# A helical minibinder against a Protofrankia monooxygenase

The starting design is a 67-residue minibinder whose two helices, joined by a loop, lie across a surface of helices and strands on an antibiotic biosynthesis monooxygenase from Protofrankia. Every structure and every change in binding described here is computed from modelled interfaces, not measured.

Target sequence: MSASSTFRIVLTQQITPGREREFEETWLQVAPDAAKQPGNLGAWLVRSTDDPSTYYIFGEWANEQAYQEFQRNPEHLEHRKRLHALRTSFSAAAGTVVAHLPGVDARTYAEQAG

Starting design: MSEKERKAKIAELIEDYSVLQSSLDEAKAIYNNMSFKSEESRENFEETAEDYRERLEAVAELIKLLR

Co-folded model of the target and the binder:
Amino acid sequence: MSASSTFRIVLTQQITPGREREFEETWLQVAPDAAKQPGNLGAWLVRSTDDPSTYYIFGEWANEQAYQEFQRNPEHLEHRKRLHALRTSFSAAAGTVVAHLPGVDARTYAEQAG
Amino acid sequence: MSEKERKAKIAELIEDYSVLQSSLDEAKAIYNNMSFKSEESRENFEETAEDYRERLEAVAELIKLLR
């Protein structure tokens, strides 16, 4: 039982210029299905401050197995079709959590997001 | 099926193929970037990759049948 089993992914995606708003709206429509998957701990969609067509997705999973089961879920293919149709390229990284240090204000901002 | 409908279905299937390939590429990128690849991680990735390959073959066969 260790923090090394907790899994994180990072996707960097370039979106077709001019379709960024559509990508954000589409992600929000499909993301709740990912949130329902066993072992999903949450996700963040982040727009790059340097390039308005670049987005980062931070995915949080209890373990790698949970992520892989999500990847294999055939019901997810239709959501991928919608999202992948809007991106021009991507890169990906993965890791396991070594440590988490909650900030002093984290609870306040989390309650406001509810 | 009319020729217009058949061509539209072929175009749809070509898009399906593209997204399946993109999904497989994403799975490969994630796996390849893992610094430690346990036997369990390898088995999970291989199962995922095989599932995508089977779906890609099925879509390619449908395209072939409709052309």

Along the binder's first helix, Asp16 pairs with target Lys81, while Val19 and Leu20 cover target Leu77. Further on, binder Ser22 and Glu26 engage target Arg87, and Ile30 rests in a hydrophobic patch involving the target's strands. The second helix makes mostly polar contacts with the target's helical stretch from Glu64 to Pro74. Each candidate is made from, and compared with, the current lead, initially this design.

## The first helix beside target Arg87 and the strands

E26L+N33H+T48W+R55Y is a poorer predicted binder than the starting design. On the binder, it removes the Glu26 salt bridge to target Arg87 and replaces Asn33, Thr48 and Arg55, which hydrogen-bond to the target, with aromatic residues. Lost polar pairing and added bulk could both matter, but the candidate cannot be placed reliably on the target, so its contacts are unknown.

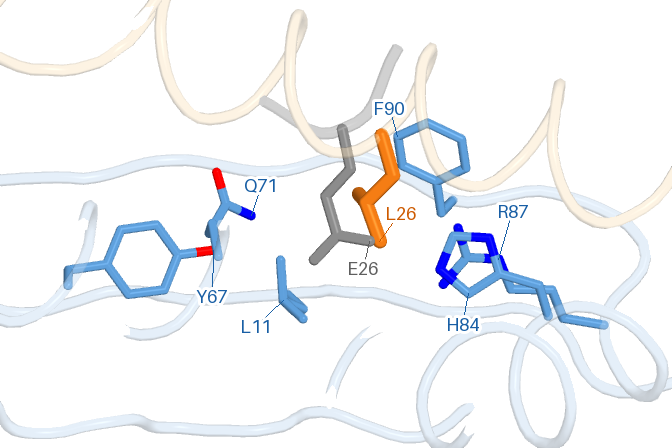
E26L is shown with the old side chain in gray, the new one in orange and target residues, including Leu11, Arg87 and Phe90, in blue. Here and below, any dashes link polar atoms that lie close in one sampled model; the text follows the consensus of the predictions, so the two can differ.

S22P+I30N+S41A+T48N also gives a poorer predicted binder, with no dependable bound arrangement. Proline can distort the first helix and cannot reproduce the hydrogen bonds from binder Ser22 to target His84 and Arg87. Asparagine puts a polar group where binder Ile30 meets target Ile9, Tyr67 and Ala92. The other mutations alter hydrogen-bonding partners of target Glu64, Gln68 and Arg72, so no single cause stands out.

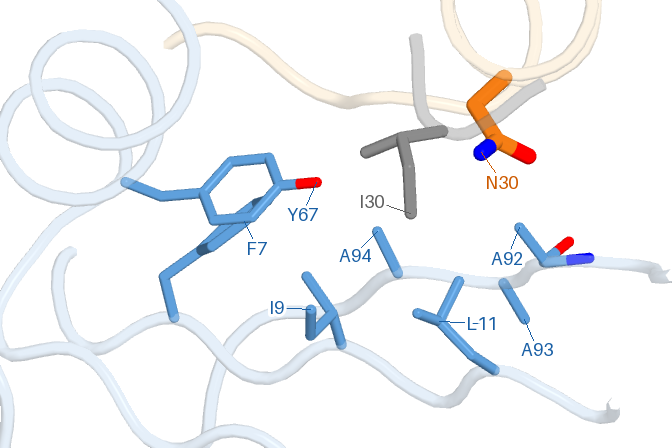
I30N is overlaid on the earlier design's pose, near target Ile9, Tyr67 and Ala92.

E26K alone makes a poorer predicted binder. The binder's glutamate lies against target Leu11 and Phe90 while pairing with Arg87. Lysine would bring a positive charge to that arginine, so repulsion is a plausible cause, although no reliable complex emerges to show it.

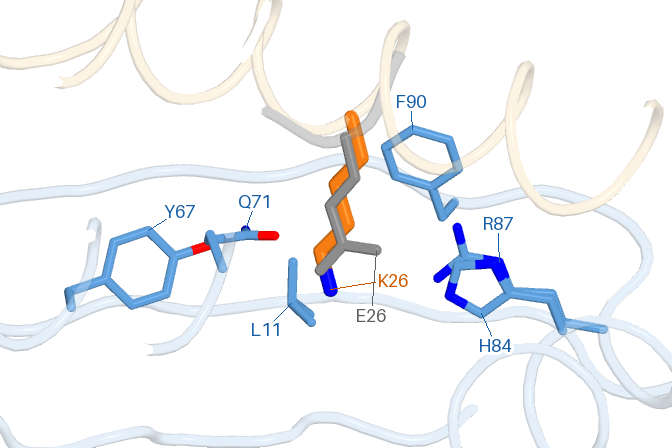
E26K is overlaid on the earlier design's pose, beside target Leu11, Arg87 and Phe90.

With D25E+E26R, the result is again a poorer predicted binder whose placement is uncertain. Binder Asp25, which touches target Phe90, grows longer but keeps its charge. The charge reversal facing target Arg87 is the likelier problem, given the lysine result.

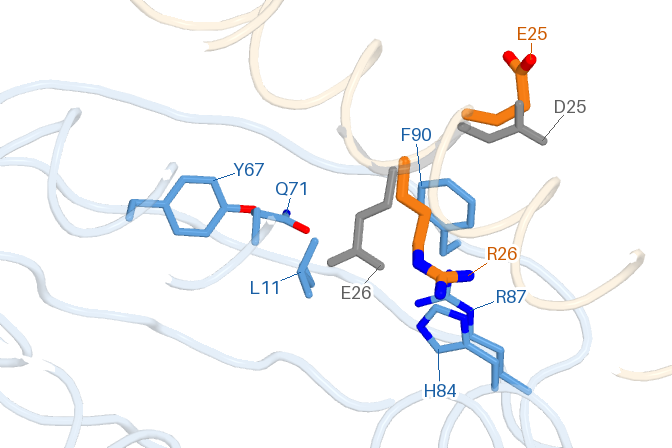
D25E+E26R is overlaid on the earlier design's pose, near target His84, Arg87 and Phe90.

E26A is a poorer predicted binder too, and finds no settled position. Alanine adds neither bulk nor positive charge, so crowding and repulsion cannot explain the whole series. What every replacement shares is the loss of the carboxylate, which suggests that the salt bridge to target Arg87 is valuable in itself. The starting design remains the current lead.

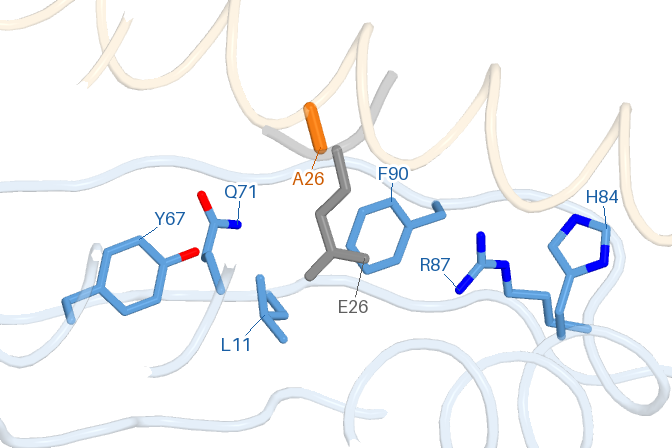
E26A is shown with target Leu11, Arg87 and Phe90.

## Along the target's helical face

A27E+E47K is a better predicted binder and becomes the current lead. In the binder's first helix, Ala27 only grazes target Gln71, whereas glutamate reaches far enough to hydrogen-bond with target Tyr67, Gln68 and Gln71. In the second helix, Lys47 lies against target Arg72 despite their like charges. Some contacts elsewhere lapse, including the hydrogen bond from binder Asn33 to the target's Ala92 backbone. The new polar network is the more persuasive explanation, but neither mutation is tested alone.

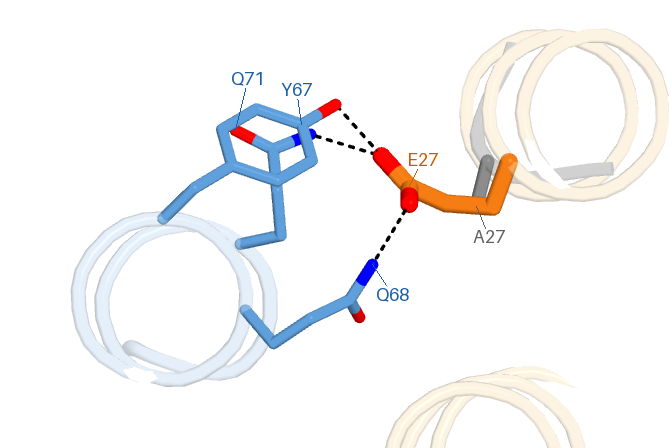
A27E is shown with target Tyr67, Gln68 and Gln71.

I30W yields a far poorer predicted binder, for which no credible complex is found. Isoleucine occupies the hydrophobic patch by target Tyr67 and Ala92. Tryptophan is hydrophobic as well, but its broad, rigid ring probably needs more room than there is between the binder's helix and the target's strands.

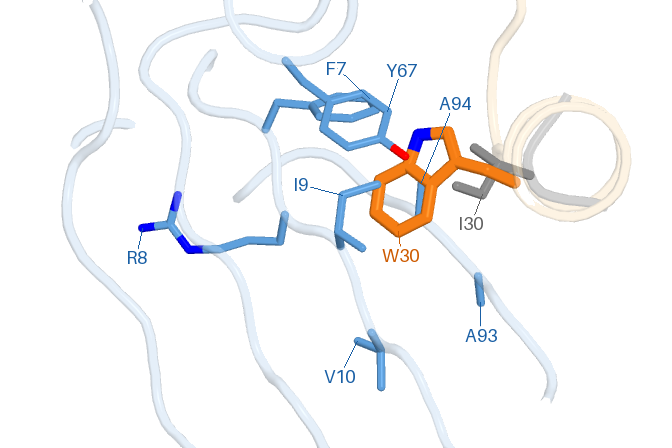
I30W is overlaid on the earlier design's pose, among target Phe7, Ile9, Tyr67 and Ala94.

D16E leaves predicted binding about the same and is not kept. The longer acid gives up the salt bridge to target Lys81 and leans on target Leu77, while binder Ser22 regains a hydrogen bond to target His84. These changes may offset one another, or this salt bridge may contribute little.

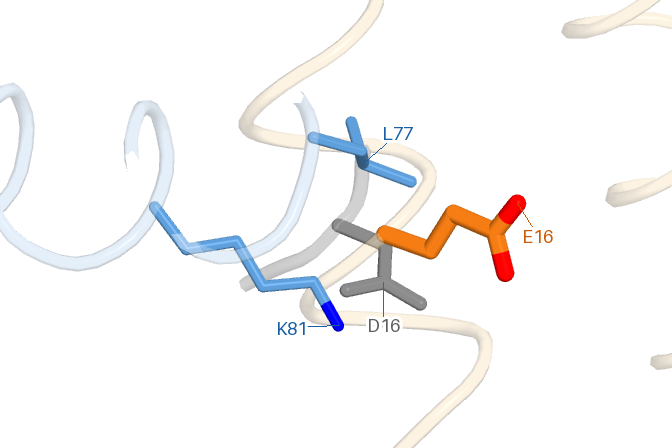
D16E is shown with target Leu77 and Lys81.

N44L produces a better predicted binder and is carried forward. On the binder's second helix, Asn44 touches target Gln68 but makes no hydrogen bond to the target in the current lead. Leucine, of similar size, spreads across target Glu64, Gln65 and Gln68. These polar residues have nonpolar methylene stems, which leucine probably covers without the cost of stripping water from an amide.

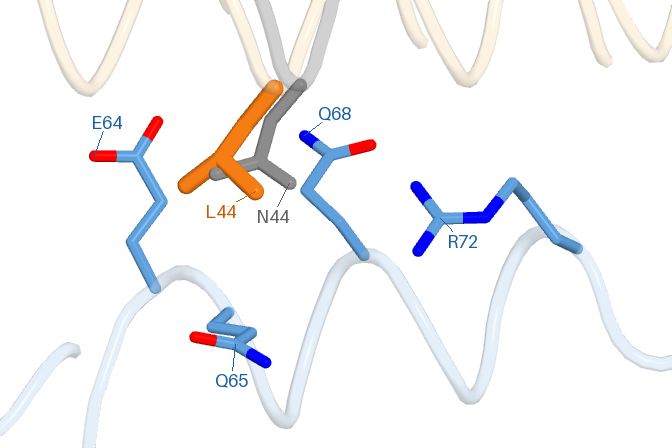
N44L is shown with target Glu64, Gln65, Gln68 and Arg72.

The S23T candidate is a better predicted binder and takes over as the current lead. Binder Ser23 touches and hydrogen-bonds to target Arg80; threonine keeps the touch but loses the bond. The contacts therefore do not explain the gain, though the added methyl group may improve the local fit.

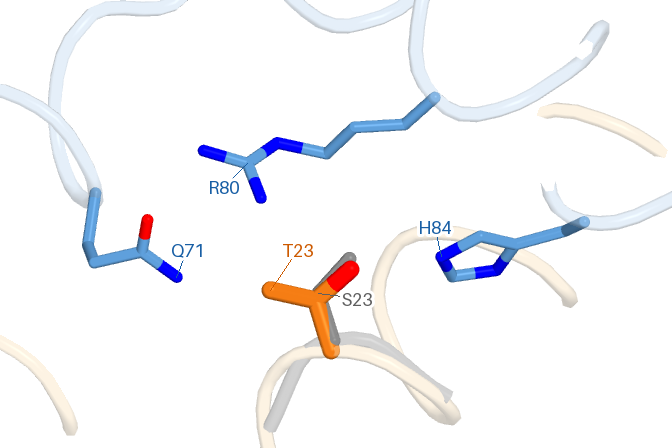
S23T is shown with target Gln71, Arg80 and His84.

L65E is neither a better nor a poorer predicted binder, and leucine stays. This position, near the end of the binder's second helix, has no lasting contact with the target in either form, which is consistent with the lack of effect.

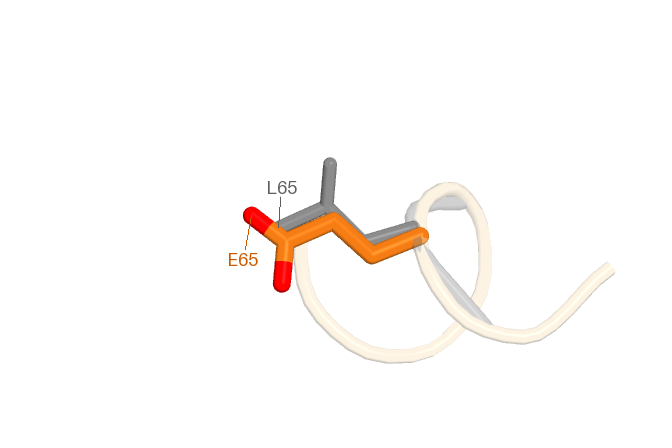
L65E is shown with no target residue near enough to draw.

E27Y+S41R+K47I+D51A is a far poorer predicted binder. Tyrosine replaces the binder glutamate that bonds to target Tyr67, Gln68 and Gln71, and a long arginine replaces the serine that bonds to target Glu64. Binder Lys47 and Asp51, both in contact with target Arg72, become nonpolar. Disrupting so much polar surface is a likely cause, but without a trustworthy complex or separate tests the loss cannot be apportioned.

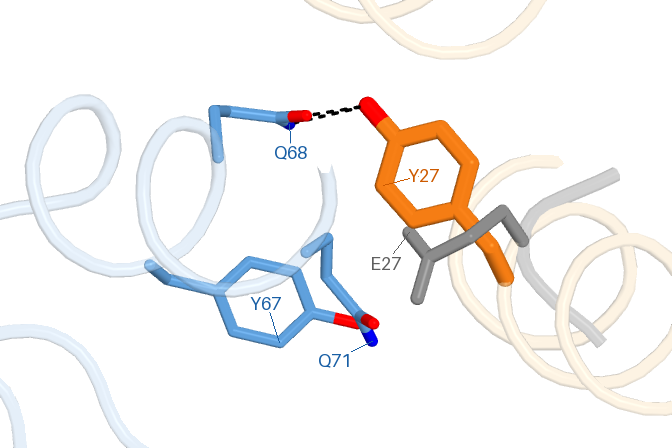
E27Y is shown with target Tyr67, Gln68 and Gln71.

## The target's charged helix and the binder's loop

E12K+I14E+K37P+Y52L gives a better predicted binder, and all four mutations pass into the current lead. Binder Glu12 sits near the like-charged target Glu78; lysine turns that encounter into a salt bridge, although it also approaches target Lys81. Binder positions 14, in the first helix, and 37, in the loop, make no steady contact before or after.

Binder Leu52 gives up the tyrosine's hydrogen bond to the target's Gln71 backbone, while binder Ser22 and Asp25 regain contact with target His84 and Phe90, respectively. Improved charge matching is an attractive explanation, but the gain belongs to the set.

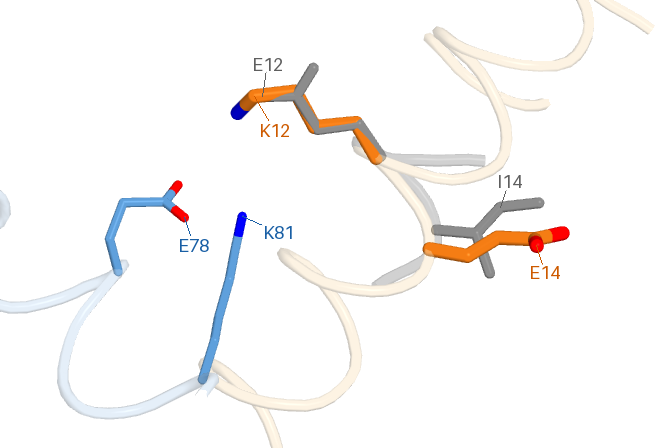
E12K and I14E are shown with target Glu78 and Lys81.

V19E+M34N makes a poorer predicted binder. Binder Val19 nestles among target Leu77, Arg80, Lys81 and His84. Glutamate keeps those neighbours and adds a salt bridge to Arg80 and a hydrogen bond to His84. However, binder Ser22 loses its hold on that histidine, binder Glu26 loses a bond to target Gln71, and Asn34 in the loop lacks methionine's faint contact with target Glu64. The new bonds may fail to repay the cost of partly burying a charge and displacing existing partners.

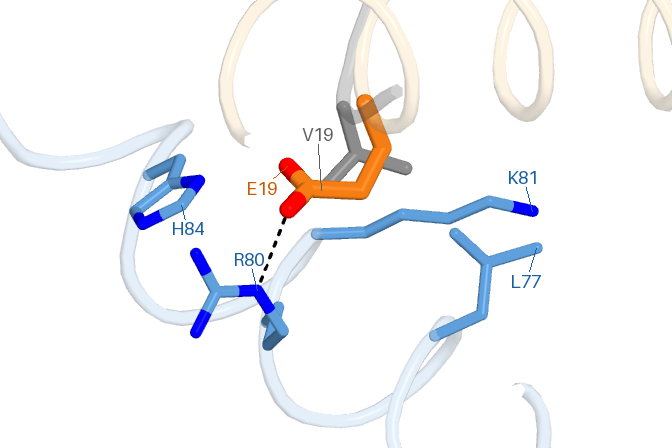
V19E is shown with target Leu77, Arg80, Lys81 and His84.

The D16I+A29Q+I30L+M34W candidate is a far poorer predicted binder. Contact with the target's strands actually grows: binder Gln29 and Trp34 hydrogen-bond to the backbone of target Ala92 and Ala94, respectively, and Leu30 spreads over the hydrophobic patch. Meanwhile, binder Glu15 replaces Asp16 as the partner of target Lys81, and binder Val19, Glu27 and Lys47 lose their packing against target His84, Tyr67 and Arg72. Extra bulk by the strands may shift the binder away from its fit on the helices, so added contact need not mean a better design.

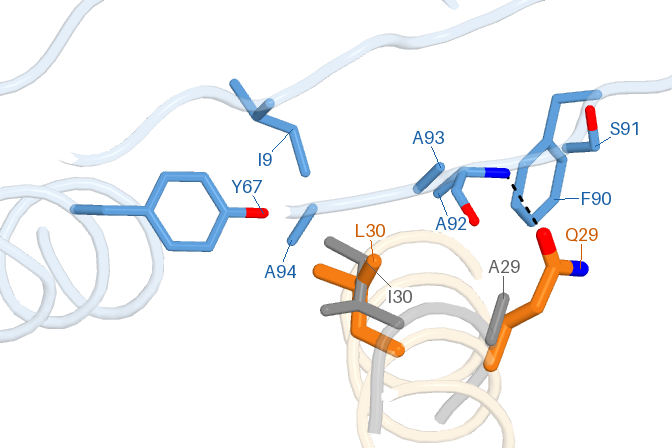
I30L and A29Q are shown with target Ile9, Tyr67, Phe90 and Ala92.

## Around target Tyr67, Gln71 and Arg72

D16S+S22N+E27D+L44Q results in a far poorer predicted binder with no well-defined placement. The mutations look mild, yet each alters an existing contact. Binder Ser16 cannot form a salt bridge with target Lys81, Asn22 changes the group offered to target His84 and Arg87, and Gln44 restores an amide where leucine was favored. Binder Asp27 keeps its charge but may be too short for the network around target Gln71. Any of these could contribute.

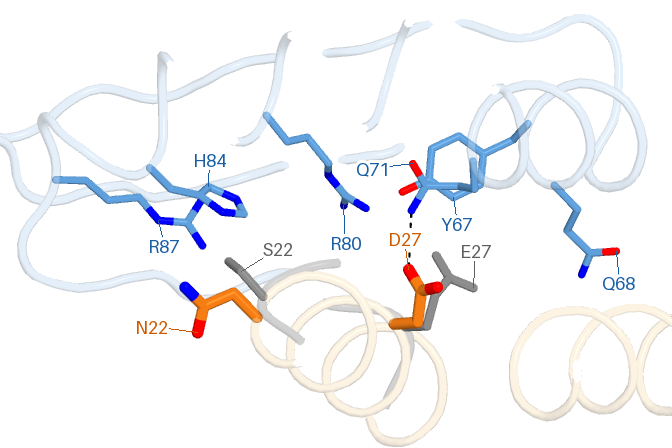
E27D and S22N are shown with target Tyr67, Gln68, Gln71, His84 and Arg87.

S35P+R55Q is a poorer predicted binder. Position 35 in the binder's loop has no persistent target contact as either residue, and Gln55 in the second helix preserves arginine's hydrogen bond to the target's Arg72 backbone. Contacts along the first helix are both gained and lost, leaving no clear explanation.

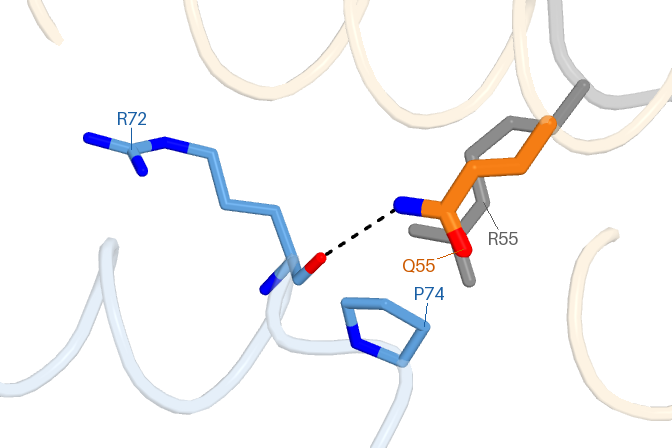
R55Q, from the S35P+R55Q candidate, is shown with target Arg72 and Pro74.

On its own, R55Q still gives a poorer predicted binder, so the proline is not needed for a loss. The backbone hydrogen bond again survives, while binder Thr23 gains contact with target Gln71 and Ser22 no longer rests against target His84. Arginine's charge or length may matter in a way the local contacts do not reveal, and Arg55 is retained.

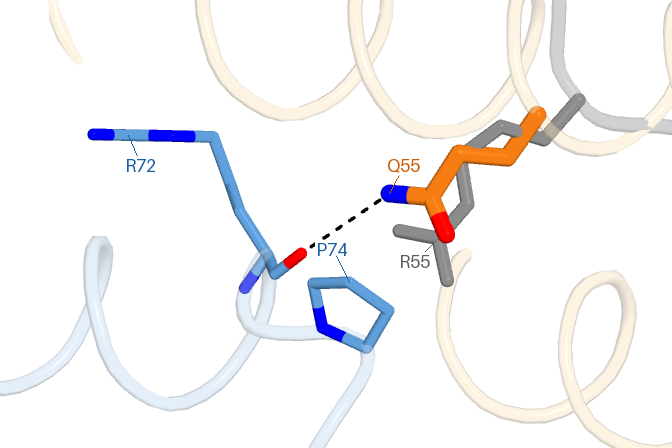
R55Q is shown with target Arg72 and Pro74.

Y31I turns the current lead into a far poorer predicted binder and is discarded. Neither side chain at this first-helix position has steady contact with the target. Even so, binder Glu27 and Lys47 lose packing against target Tyr67 and Arg72, while binder Phe45 comes to touch target Phe7 and Tyr67. The tyrosine may brace the binder's helices in the arrangement that the interface requires.

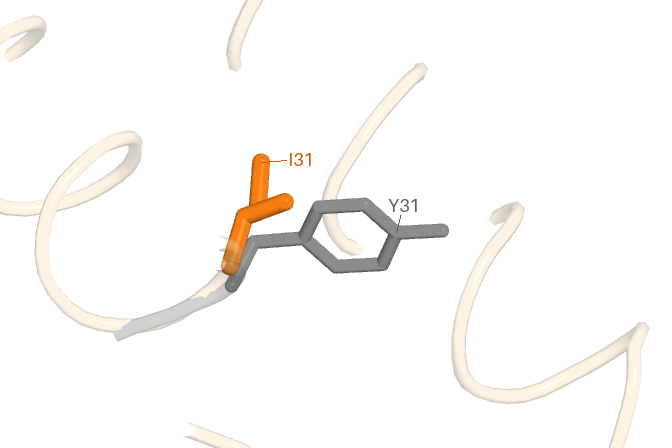
Y31I is shown with no target residue close enough to include.

## The interface as a whole

The best design combines E12K+I14E+S23T+A27E+K37P+N44L+E47K+Y52L. It is a far better predicted binder than the starting design, and its interface is modelled with confidence.

Final design: MSEKERKAKIAKLEEDYSVLQSTLDEEKAIYNNMSFPSEESRELFEKTAEDLRERLEAVAELIKLLR

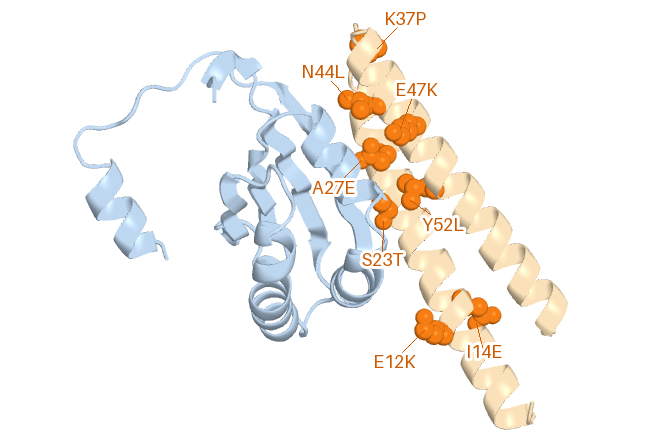
The final complex is shown with the target in pale blue, the binder in pale orange and the side chains that differ from the start as orange spheres.

The predictions favor a first helix that presents neighbouring glutamates: Glu26 for target Arg87, and Glu27 for target Tyr67, Gln68 and Gln71. Single mutations support the former, whereas the case for the latter rests on combined changes. Flanking them, the preferred binder has compact hydrophobic residues, Val19 against the target's charged helix and Ile30 by its strands, together with Ser22 for target His84 and Arg87 and threonine at position 23. Near the start of that helix, Lys12 complements target Glu78, and either acid serves at position 16.

On the binder's second helix, the predictions favor Leu44 against the stems of target Glu64 and Gln65, and arginine over glutamine at position 55. The small hydroxyl side chains of binder Ser41 and Thr48 maintain hydrogen bonds along the same face.

The changes that the predictions disfavor are removing or reversing the charge at binder position 26, placing a bulky ring at 30, and exchanging Tyr31 for isoleucine, even though it lies outside the direct interface. Combined mutations also suggest caution with a charge at 19, a shorter acid at 27, and added bulk by the strands that comes at the expense of contacts on the target's helices.